Reshaping a minibinder against a Desulfovibrio HMA2 domain

The target is an HMA2 domain-containing protein from Desulfovibrio, possibly one domain of a larger chain. Its site runs near the amino terminus, from a loop through a short helix into a strand, and includes charged residues from later helices.

Target sequence: MMLANLKFLKYVRSFTEGRVRLRHPALENPRIAGAAQRSLEGIPGIREVGINTQTGSVLLLYDPAVLDRETLADKGVLWAQWLDECLRDGTIRTPPSL

The starting binder is a helical protein of 88 residues: NVVLVMSPKDERLVELLARLKEKFENGEISPAEVMEVIYEMSSEQIDRLQELFNFAQKHPKESERYRELVELNEFLHKVFERYLDEQQ

This is the structural model for those sequences.
């Protein structure tokens, strides 16, 4: 398995085929978490998105035949960069088109 | 004739990773211990390392420094994969 970007590695906590769990402190904010959930649910291949704002964790269940590991990791980098910006600026920016 | 300019902060980050790699290869630390260091780095430090790795990947044979950076990037990805396997 090859992941292209350190930003993804920094936030991934578990990663098996069809199931990834991530943690980002910005997700502790319910408004950011809500925007994140809506954005992630729009990605082709995502079957389920579960965000826990108490820990800033998100569980993604996805179809590996639709969304391979490299594509998921690339989208994860964009998503994580957006969360970094939200946290840094204290504002809720529009999530990237994934 | 492309040259990567590294600041003192950049060199400290690269040295940290080189020491982690050496310790990991010697069996002195685990994949989890390496990942804890990565998790503790700031987003800015991670972004900068990624810039350095990307540059070196485009010019891998032009200097020993670039070759070292490529090897460090490969090291981190291998450790991460082992770490994930151990978490299952």

All structures and effects described here are predictions from a structural model, plausible but unverified by measurement. Each design makes replacements in the best binder so far, the incumbent, and is compared with it.

The first design changes serine 42 to tyrosine, leucine 49 to valine and glutamine 50 to tyrosine. Ser42, in a loop, grazes target Lys10. In helix 3, Leu49 grazes target Leu6, while Gln50 rests on target Asn5 and hydrogen-bonds to the Leu6 backbone. Predicted affinity turns out far lower. The model cannot place this binder confidently; losing the glutamine's hydrogen bond is one possible cause among several.

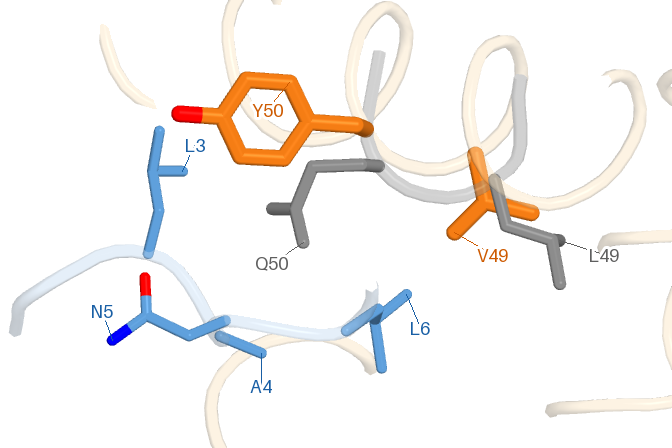
Glutamine 50 to tyrosine and leucine 49 to valine near target Asn5 and Leu6, with old side chains gray, new ones orange and target residues blue. Here and below, any dashes link polar atoms that lie close in one sampled model; the text follows the consensus of the predictions, so the two can differ.

Next come glutamine 50 to alanine, phenylalanine 53 to glutamine and leucine 76 to phenylalanine. Gln50 holds the target's Leu6 backbone, Phe53 lies against that leucine, and Leu76 in helix 4 brushes target Leu6 and Leu9. The modelled association seems to deteriorate. Ala50 and Gln53 make no lasting contact. Phe76 and Ile38 now reach target Leu6, apparently without making up the loss.

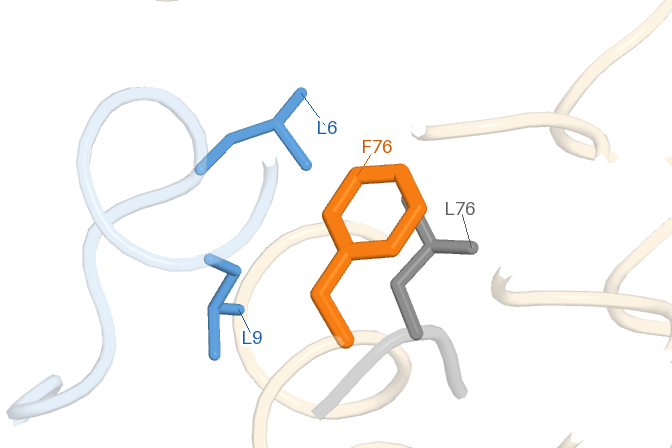
Leucine 76 to phenylalanine beside target Leu6 and Leu9.

Another design combines glutamate 44 to asparagine, aspartate 47 to tyrosine and histidine 77 to valine. The helix 3 acids form salt bridges with target Arg88 and Lys7 respectively, and His77 in helix 4 touches target Leu3. These replacements should make predicted binding much weaker. Asn44 loses contact, Tyr47 leans on target Lys7 and hydrogen-bonds to target Asp84, and Val77 meets target Ala4. Removing the charge pairs is a plausible explanation.

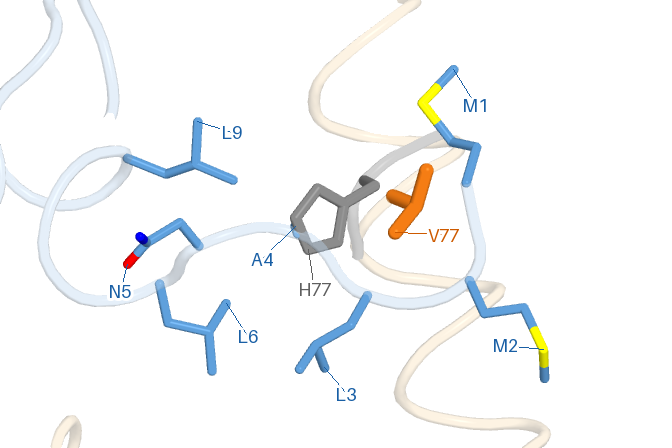
Histidine 77 to valine near target Leu3 and Ala4.

Glutamine 50 to valine now accompanies phenylalanine 80 to tyrosine and leucine 84 to lysine. Gln50 contacts target Asn5 and Leu6; in helix 4, Phe80 covers target Leu9 and Val12, and Leu84 covers target Ser14 and Phe15. This variant is modelled as a far worse binder than the incumbent. No reliable arrangement emerges. Adding polar groups to a greasy surface could be costly, as could losing the glutamine.

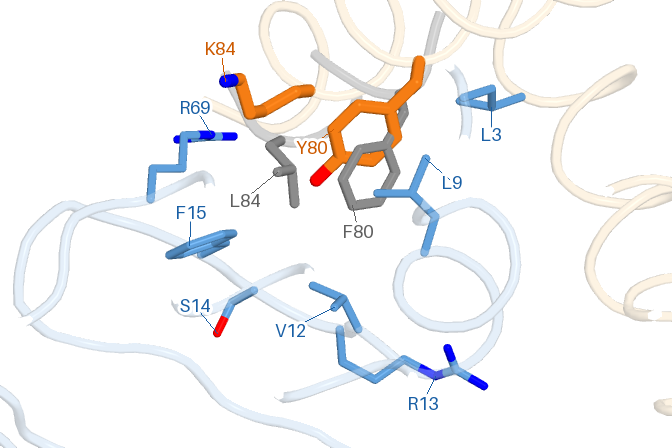
Phenylalanine 80 to tyrosine and leucine 84 to lysine near target Leu9, Val12, Ser14 and Phe15.

Histidine 77 to phenylalanine alters the ring resting on target Leu3. Against the incumbent, the computed outcome is flat. Phe77 spreads across target Leu3, Ala4, Asn5, Leu6 and Leu9, so broader contact need not improve a prediction.

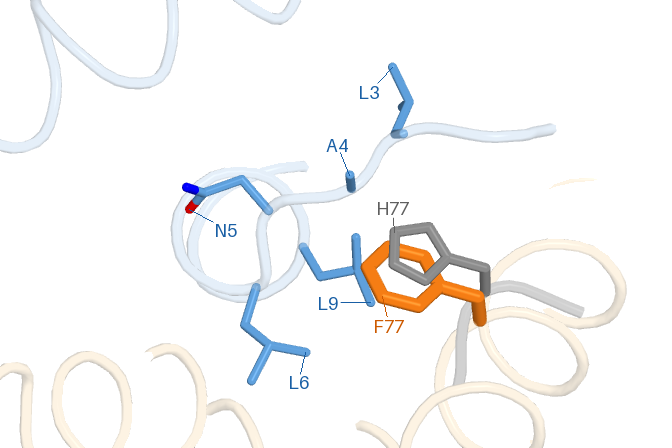
Histidine 77 to phenylalanine beside target Leu3 through Leu6 and Leu9.

Glutamine 88 to threonine shortens the binder's terminal residue, which touches target Thr16. The replacement is predicted to be binding-neutral. Thr88 keeps that contact, suggesting that either polar side chain serves.

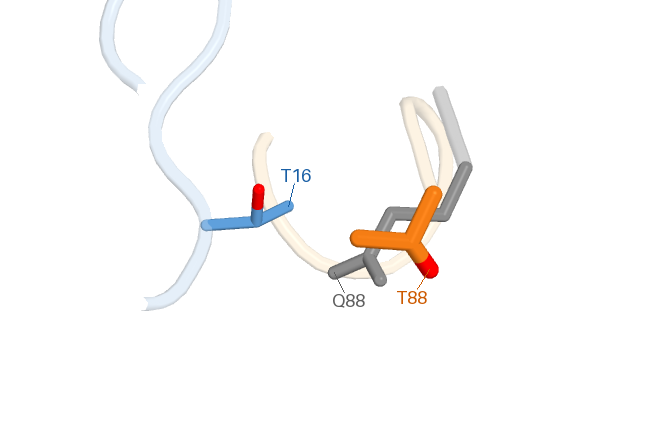
Glutamine 88 to threonine beside target Thr16.

Isoleucine 38 to leucine changes a helix 2 residue that only skims target Lys10. Predicted affinity comes out higher, and this design becomes the incumbent. Leu38 also only skims the lysine, so contacts do not explain the gain. Leucine generally suits helices better than isoleucine does, which may help.

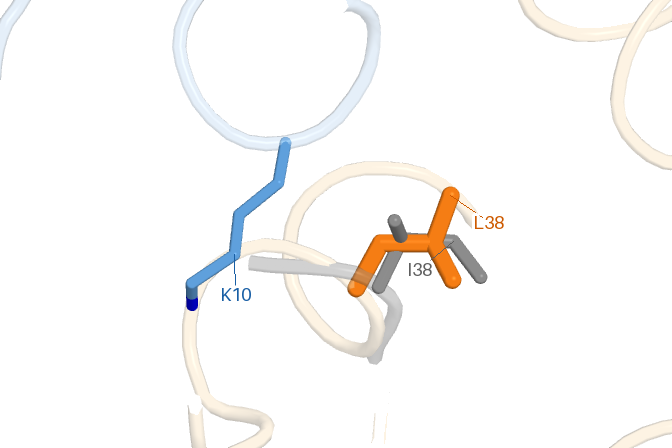
Isoleucine 38 to leucine near target Lys10.

The next design joins isoleucine 46 to valine, asparagine 73 to histidine and histidine 77 to valine. In the incumbent, Ile46 of helix 3 sits against target Leu6, Lys7 and Lys10, and Asn73 of helix 4 brushes target Leu3 and Leu6. His77 touches target Leu3, Ala4 and Leu9 and hydrogen-bonds to the Ala4 backbone. The modelled association seems to hold, and the incumbent stays. Val46 keeps target Leu6 and Lys10, while His73 takes over the bond to Ala4, perhaps compensating for Val77.

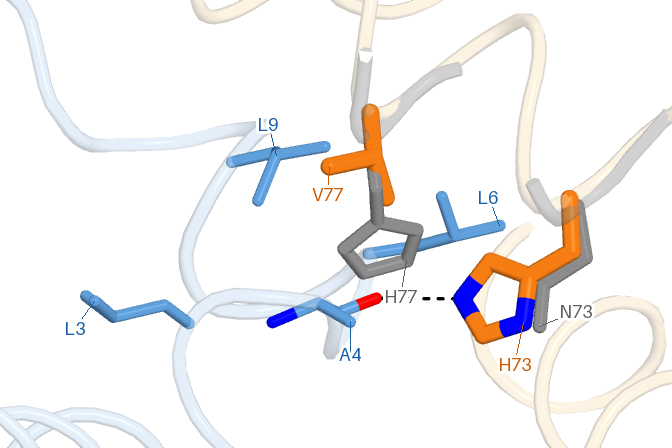
Histidine 77 to valine and asparagine 73 to histidine near target Leu3 and Ala4.

Phenylalanine 80 to leucine removes the ring lying on target Leu9 and Val12. This should make computed binding much weaker. Leu80 retains target Leu9 but misses Val12, and the binder's His77 also loses Leu9. Being hydrophobic is apparently insufficient here; the patch seems to need the ring's breadth.

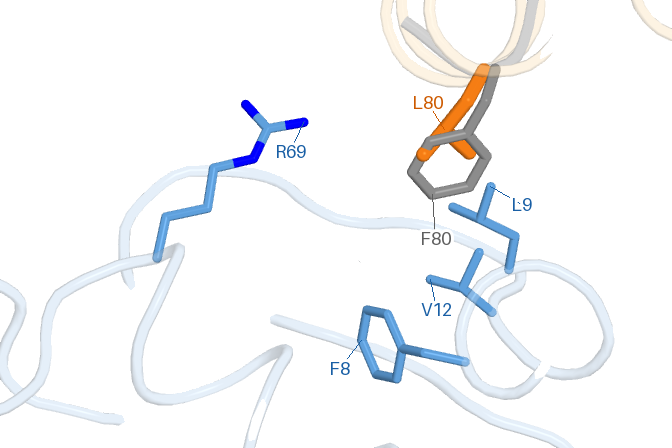
Phenylalanine 80 to leucine beside target Leu9 and Val12.

Isoleucine 46 to tryptophan enlarges the side chain set among target Leu6, Lys7 and Lys10. The variant is predicted to be a far worse binder than the incumbent. Trp46 still touches target Leu6 and Lys10, but Tyr39 loses its backbone hydrogen bond to Lys10 and Gln50 leaves target Asn5. The bulky ring probably pushes neighbouring contacts out of register.

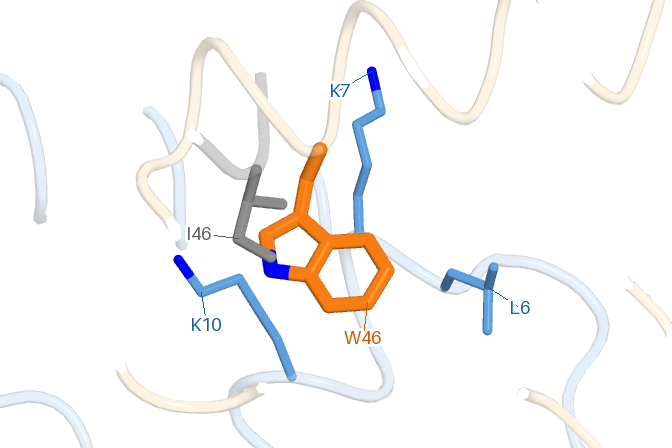
Isoleucine 46 to tryptophan among target Leu6, Lys7 and Lys10.

Isoleucine 46 to glutamine puts a polar residue against the same target leucine and lysines. Compared with the incumbent, the computed outcome is strongly negative. The model finds no dependable placement. An amide probably fits poorly against leucine and the hydrocarbon stems of lysines.

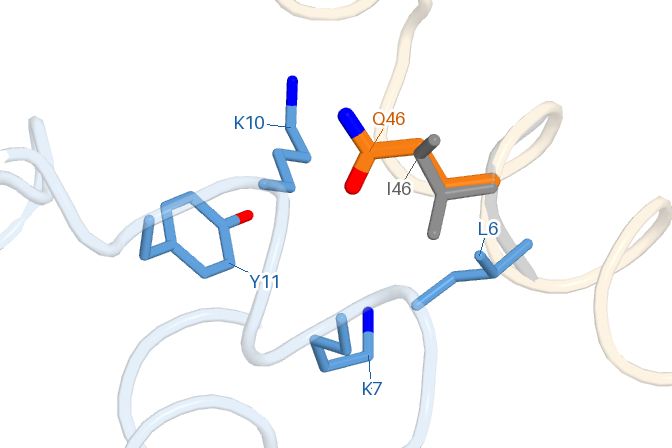
Isoleucine 46 to glutamine, laid onto the earlier design's pose, near target Leu6, Lys7, Lys10 and Tyr11.

Tyrosine 39 to histidine alters a helix 2 residue that lies on target Lys10 and Arg13, hydrogen-bonds to the Val12 backbone, and bonds through its own backbone to Lys10. The replacement is a predicted gain for binding and joins Leu38 in the new incumbent. His39 preserves the packing and the Lys10 bond, while exchanging the Val12 bond for one to target Arg13. The smaller ring may position its polar atoms better.

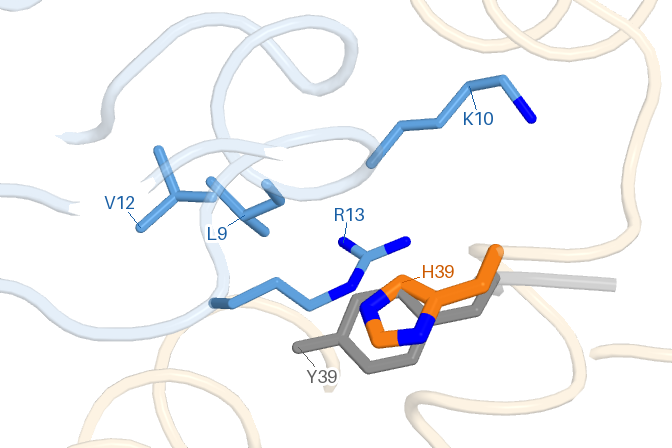
Tyrosine 39 to histidine beside target Lys10, Val12 and Arg13.

Proline 8 to alanine falls in helix 1, where the proline has no lasting target contact. Predicted affinity turns out essentially unchanged. Ala8 likewise stays clear of the target, which probably explains the indifference.

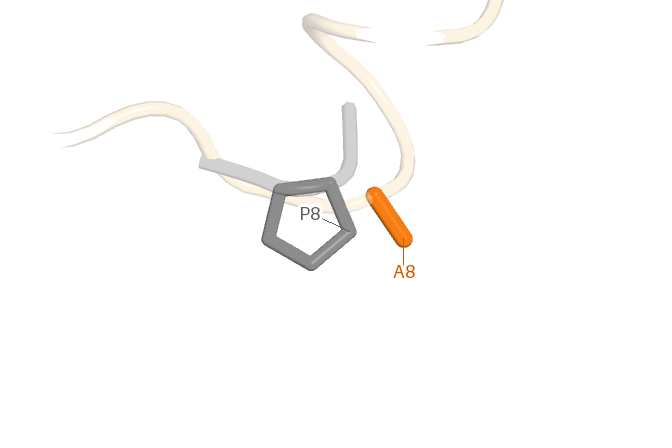
Proline 8 to alanine, with no target residue close enough to draw.

Histidine 39 to asparagine swaps the ring on target Lys10 and Arg13 for a small amide. The modelled association seems to weaken. Asn39 hydrogen-bonds to target Lys10 but gives up the packing and the bond to Arg13. Since tyrosine and histidine both lie against these long side chains, a ring appears useful.

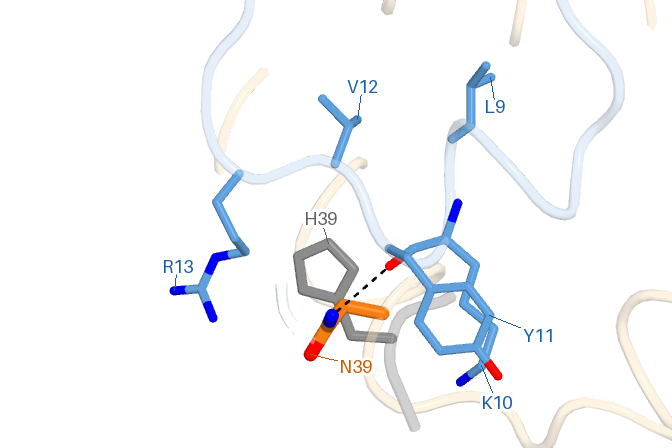
Histidine 39 to asparagine near target Lys10 and Arg13.

Histidine 39 to arginine comes with serine 43 to aspartate and glutamate 81 to tryptophan. His39 engages target Lys10 and Arg13, Ser43 in helix 3 grazes target Lys7, Lys10, Tyr11 and Asp84, and Glu81 in helix 4 pairs with target Arg69. Together these should make predicted binding much weaker. The binder has no convincing placement. Arg39 could repel target Arg13, Asp43 could repel target Asp84, and Trp81 cannot form a salt bridge, but these effects cannot be separated.

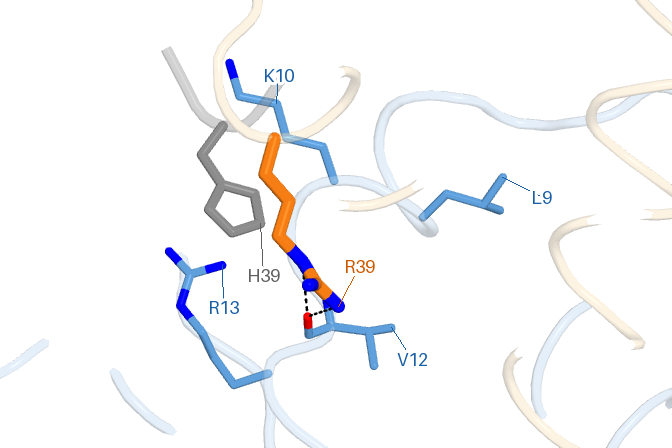
Histidine 39 to arginine near target Lys10 and Arg13.

Isoleucine 46 to valine and asparagine 73 to histidine return, now with leucine 52 to isoleucine. Ile46 contacts target Leu6, Lys7 and Lys10, Asn73 brushes target Leu3 and Leu6, and Leu52 in helix 3 makes no lasting contact. This variant is modelled as a better binder and becomes the incumbent, carrying all three replacements forward. Val46 keeps target Leu6 and Lys10, His73 rests on target Leu3, and Ile52 stays off the interface. Leu38 now packs against target Leu9 and Lys10, and Leu76 against Leu6. The surfaces may nest more closely, though no single replacement can take the credit.

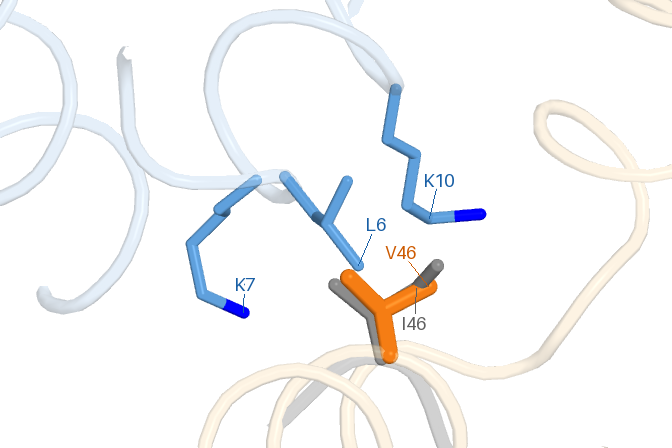
Isoleucine 46 to valine among target Leu6, Lys7 and Lys10.

Histidine 77 to valine, on its own, removes a ring that touches target Leu3 and Leu9 and hydrogen-bonds to the Ala4 backbone. The computed outcome is level with the incumbent, which stays. Val77 touches target Ala4 and His73 again picks up the backbone bond, possibly cushioning the change. Glu81 loses its salt bridge to target Arg69 without an evident net cost.

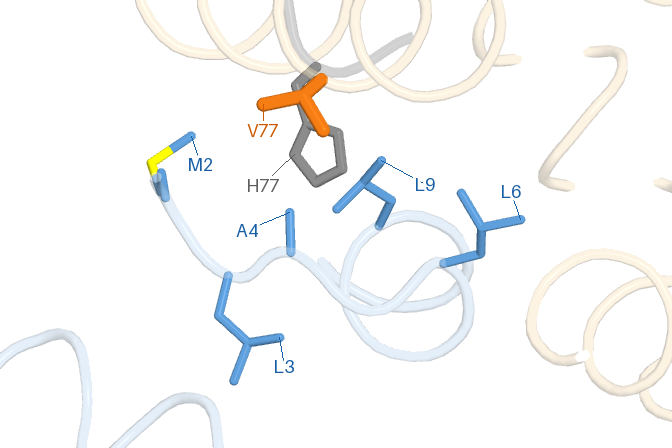
Histidine 77 to valine near target Leu3, Ala4 and Leu9.

Another design combines valine 46 to leucine, glutamine 50 to leucine and glutamate 81 to aspartate. Val46 touches target Leu6 and Lys10, Gln50 bonds to the target's Leu6 backbone, and Glu81 pairs with target Arg69. The combination is a large predicted loss for binding. Leu46 shifts to target Lys7 and Lys10, Leu50 touches Leu6 and Lys7 without the hydrogen bond, and Asp81 no longer bridges to Arg69. Met35 and Leu38 also leave target Leu9, suggesting a wider disturbance of the fit.

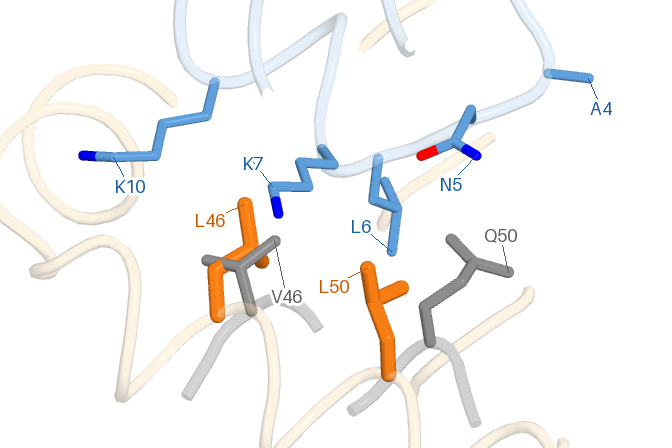
Valine 46 to leucine and glutamine 50 to leucine near target Asn5, Leu6, Lys7 and Lys10.

Aspartate 47 to lysine reverses the charge that pairs with target Lys7. Predicted affinity turns out lower. Lys47 hardly reaches that lysine, probably because repulsion has replaced attraction.

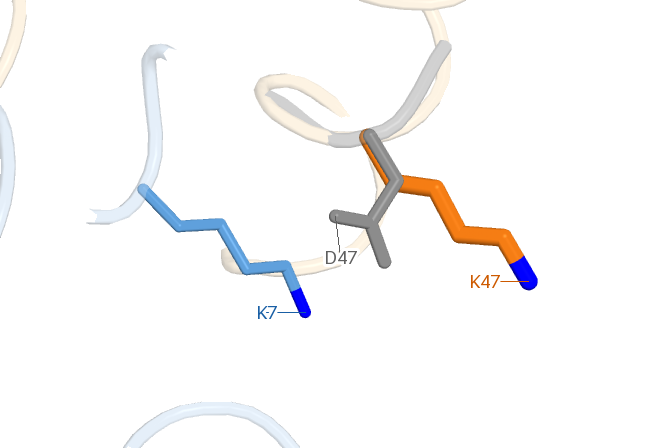
Aspartate 47 to lysine beside target Lys7.

The best design overall therefore carries Leu38, His39, Val46, Ile52 and His73. It is predicted to bind far better than the starting binder, with a confidently modelled interface.

Its sequence is: NVVLVMSPKDERLVELLARLKEKFENGEISPAEVMEVLHEMSSEQVDRLQEIFNFAQKHPKESERYRELVELHEFLHKVFERYLDEQQ

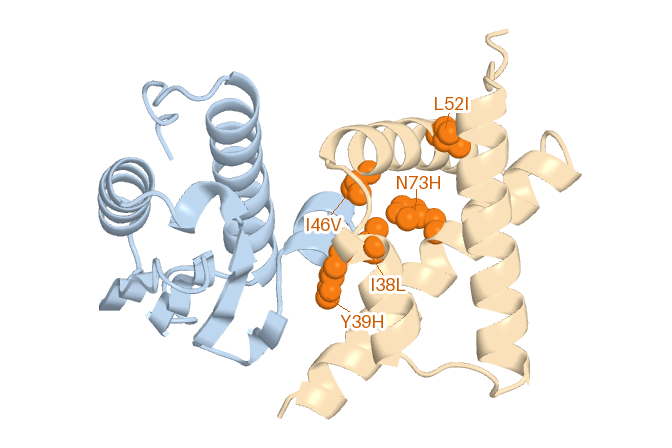
The whole final complex, with the target pale blue, the binder pale orange and side chains that differ from the start as orange spheres.

The predictions favor a binder that covers target Leu6, Leu9, Val12 and the stem of Lys10 with well-sized hydrophobic residues. Position 46 suits compact valine or isoleucine, and position 80 suits phenylalanine. Leucine is preferred to isoleucine at 38, while Met35, Phe53, Leu76 and Leu84 extend the nonpolar cover, though their individual contributions are untested.

Around this core, the predictions favor histidine at 39 against target Lys10 and Arg13, and aspartate at 47 opposite target Lys7. Gln50, bonded to the target's Leu6 backbone, looks worth keeping: every design replacing it fares worse, although each has other replacements too. The case for Glu44 and Glu81, facing target Arg88 and Arg69, is less certain. Positions 8, 77 and 88 tolerate the alternatives tried. The modelled results argue against tryptophan or glutamine at 46, shrinking Phe80 to leucine, losing the ring at 39, and placing a positive charge at 47.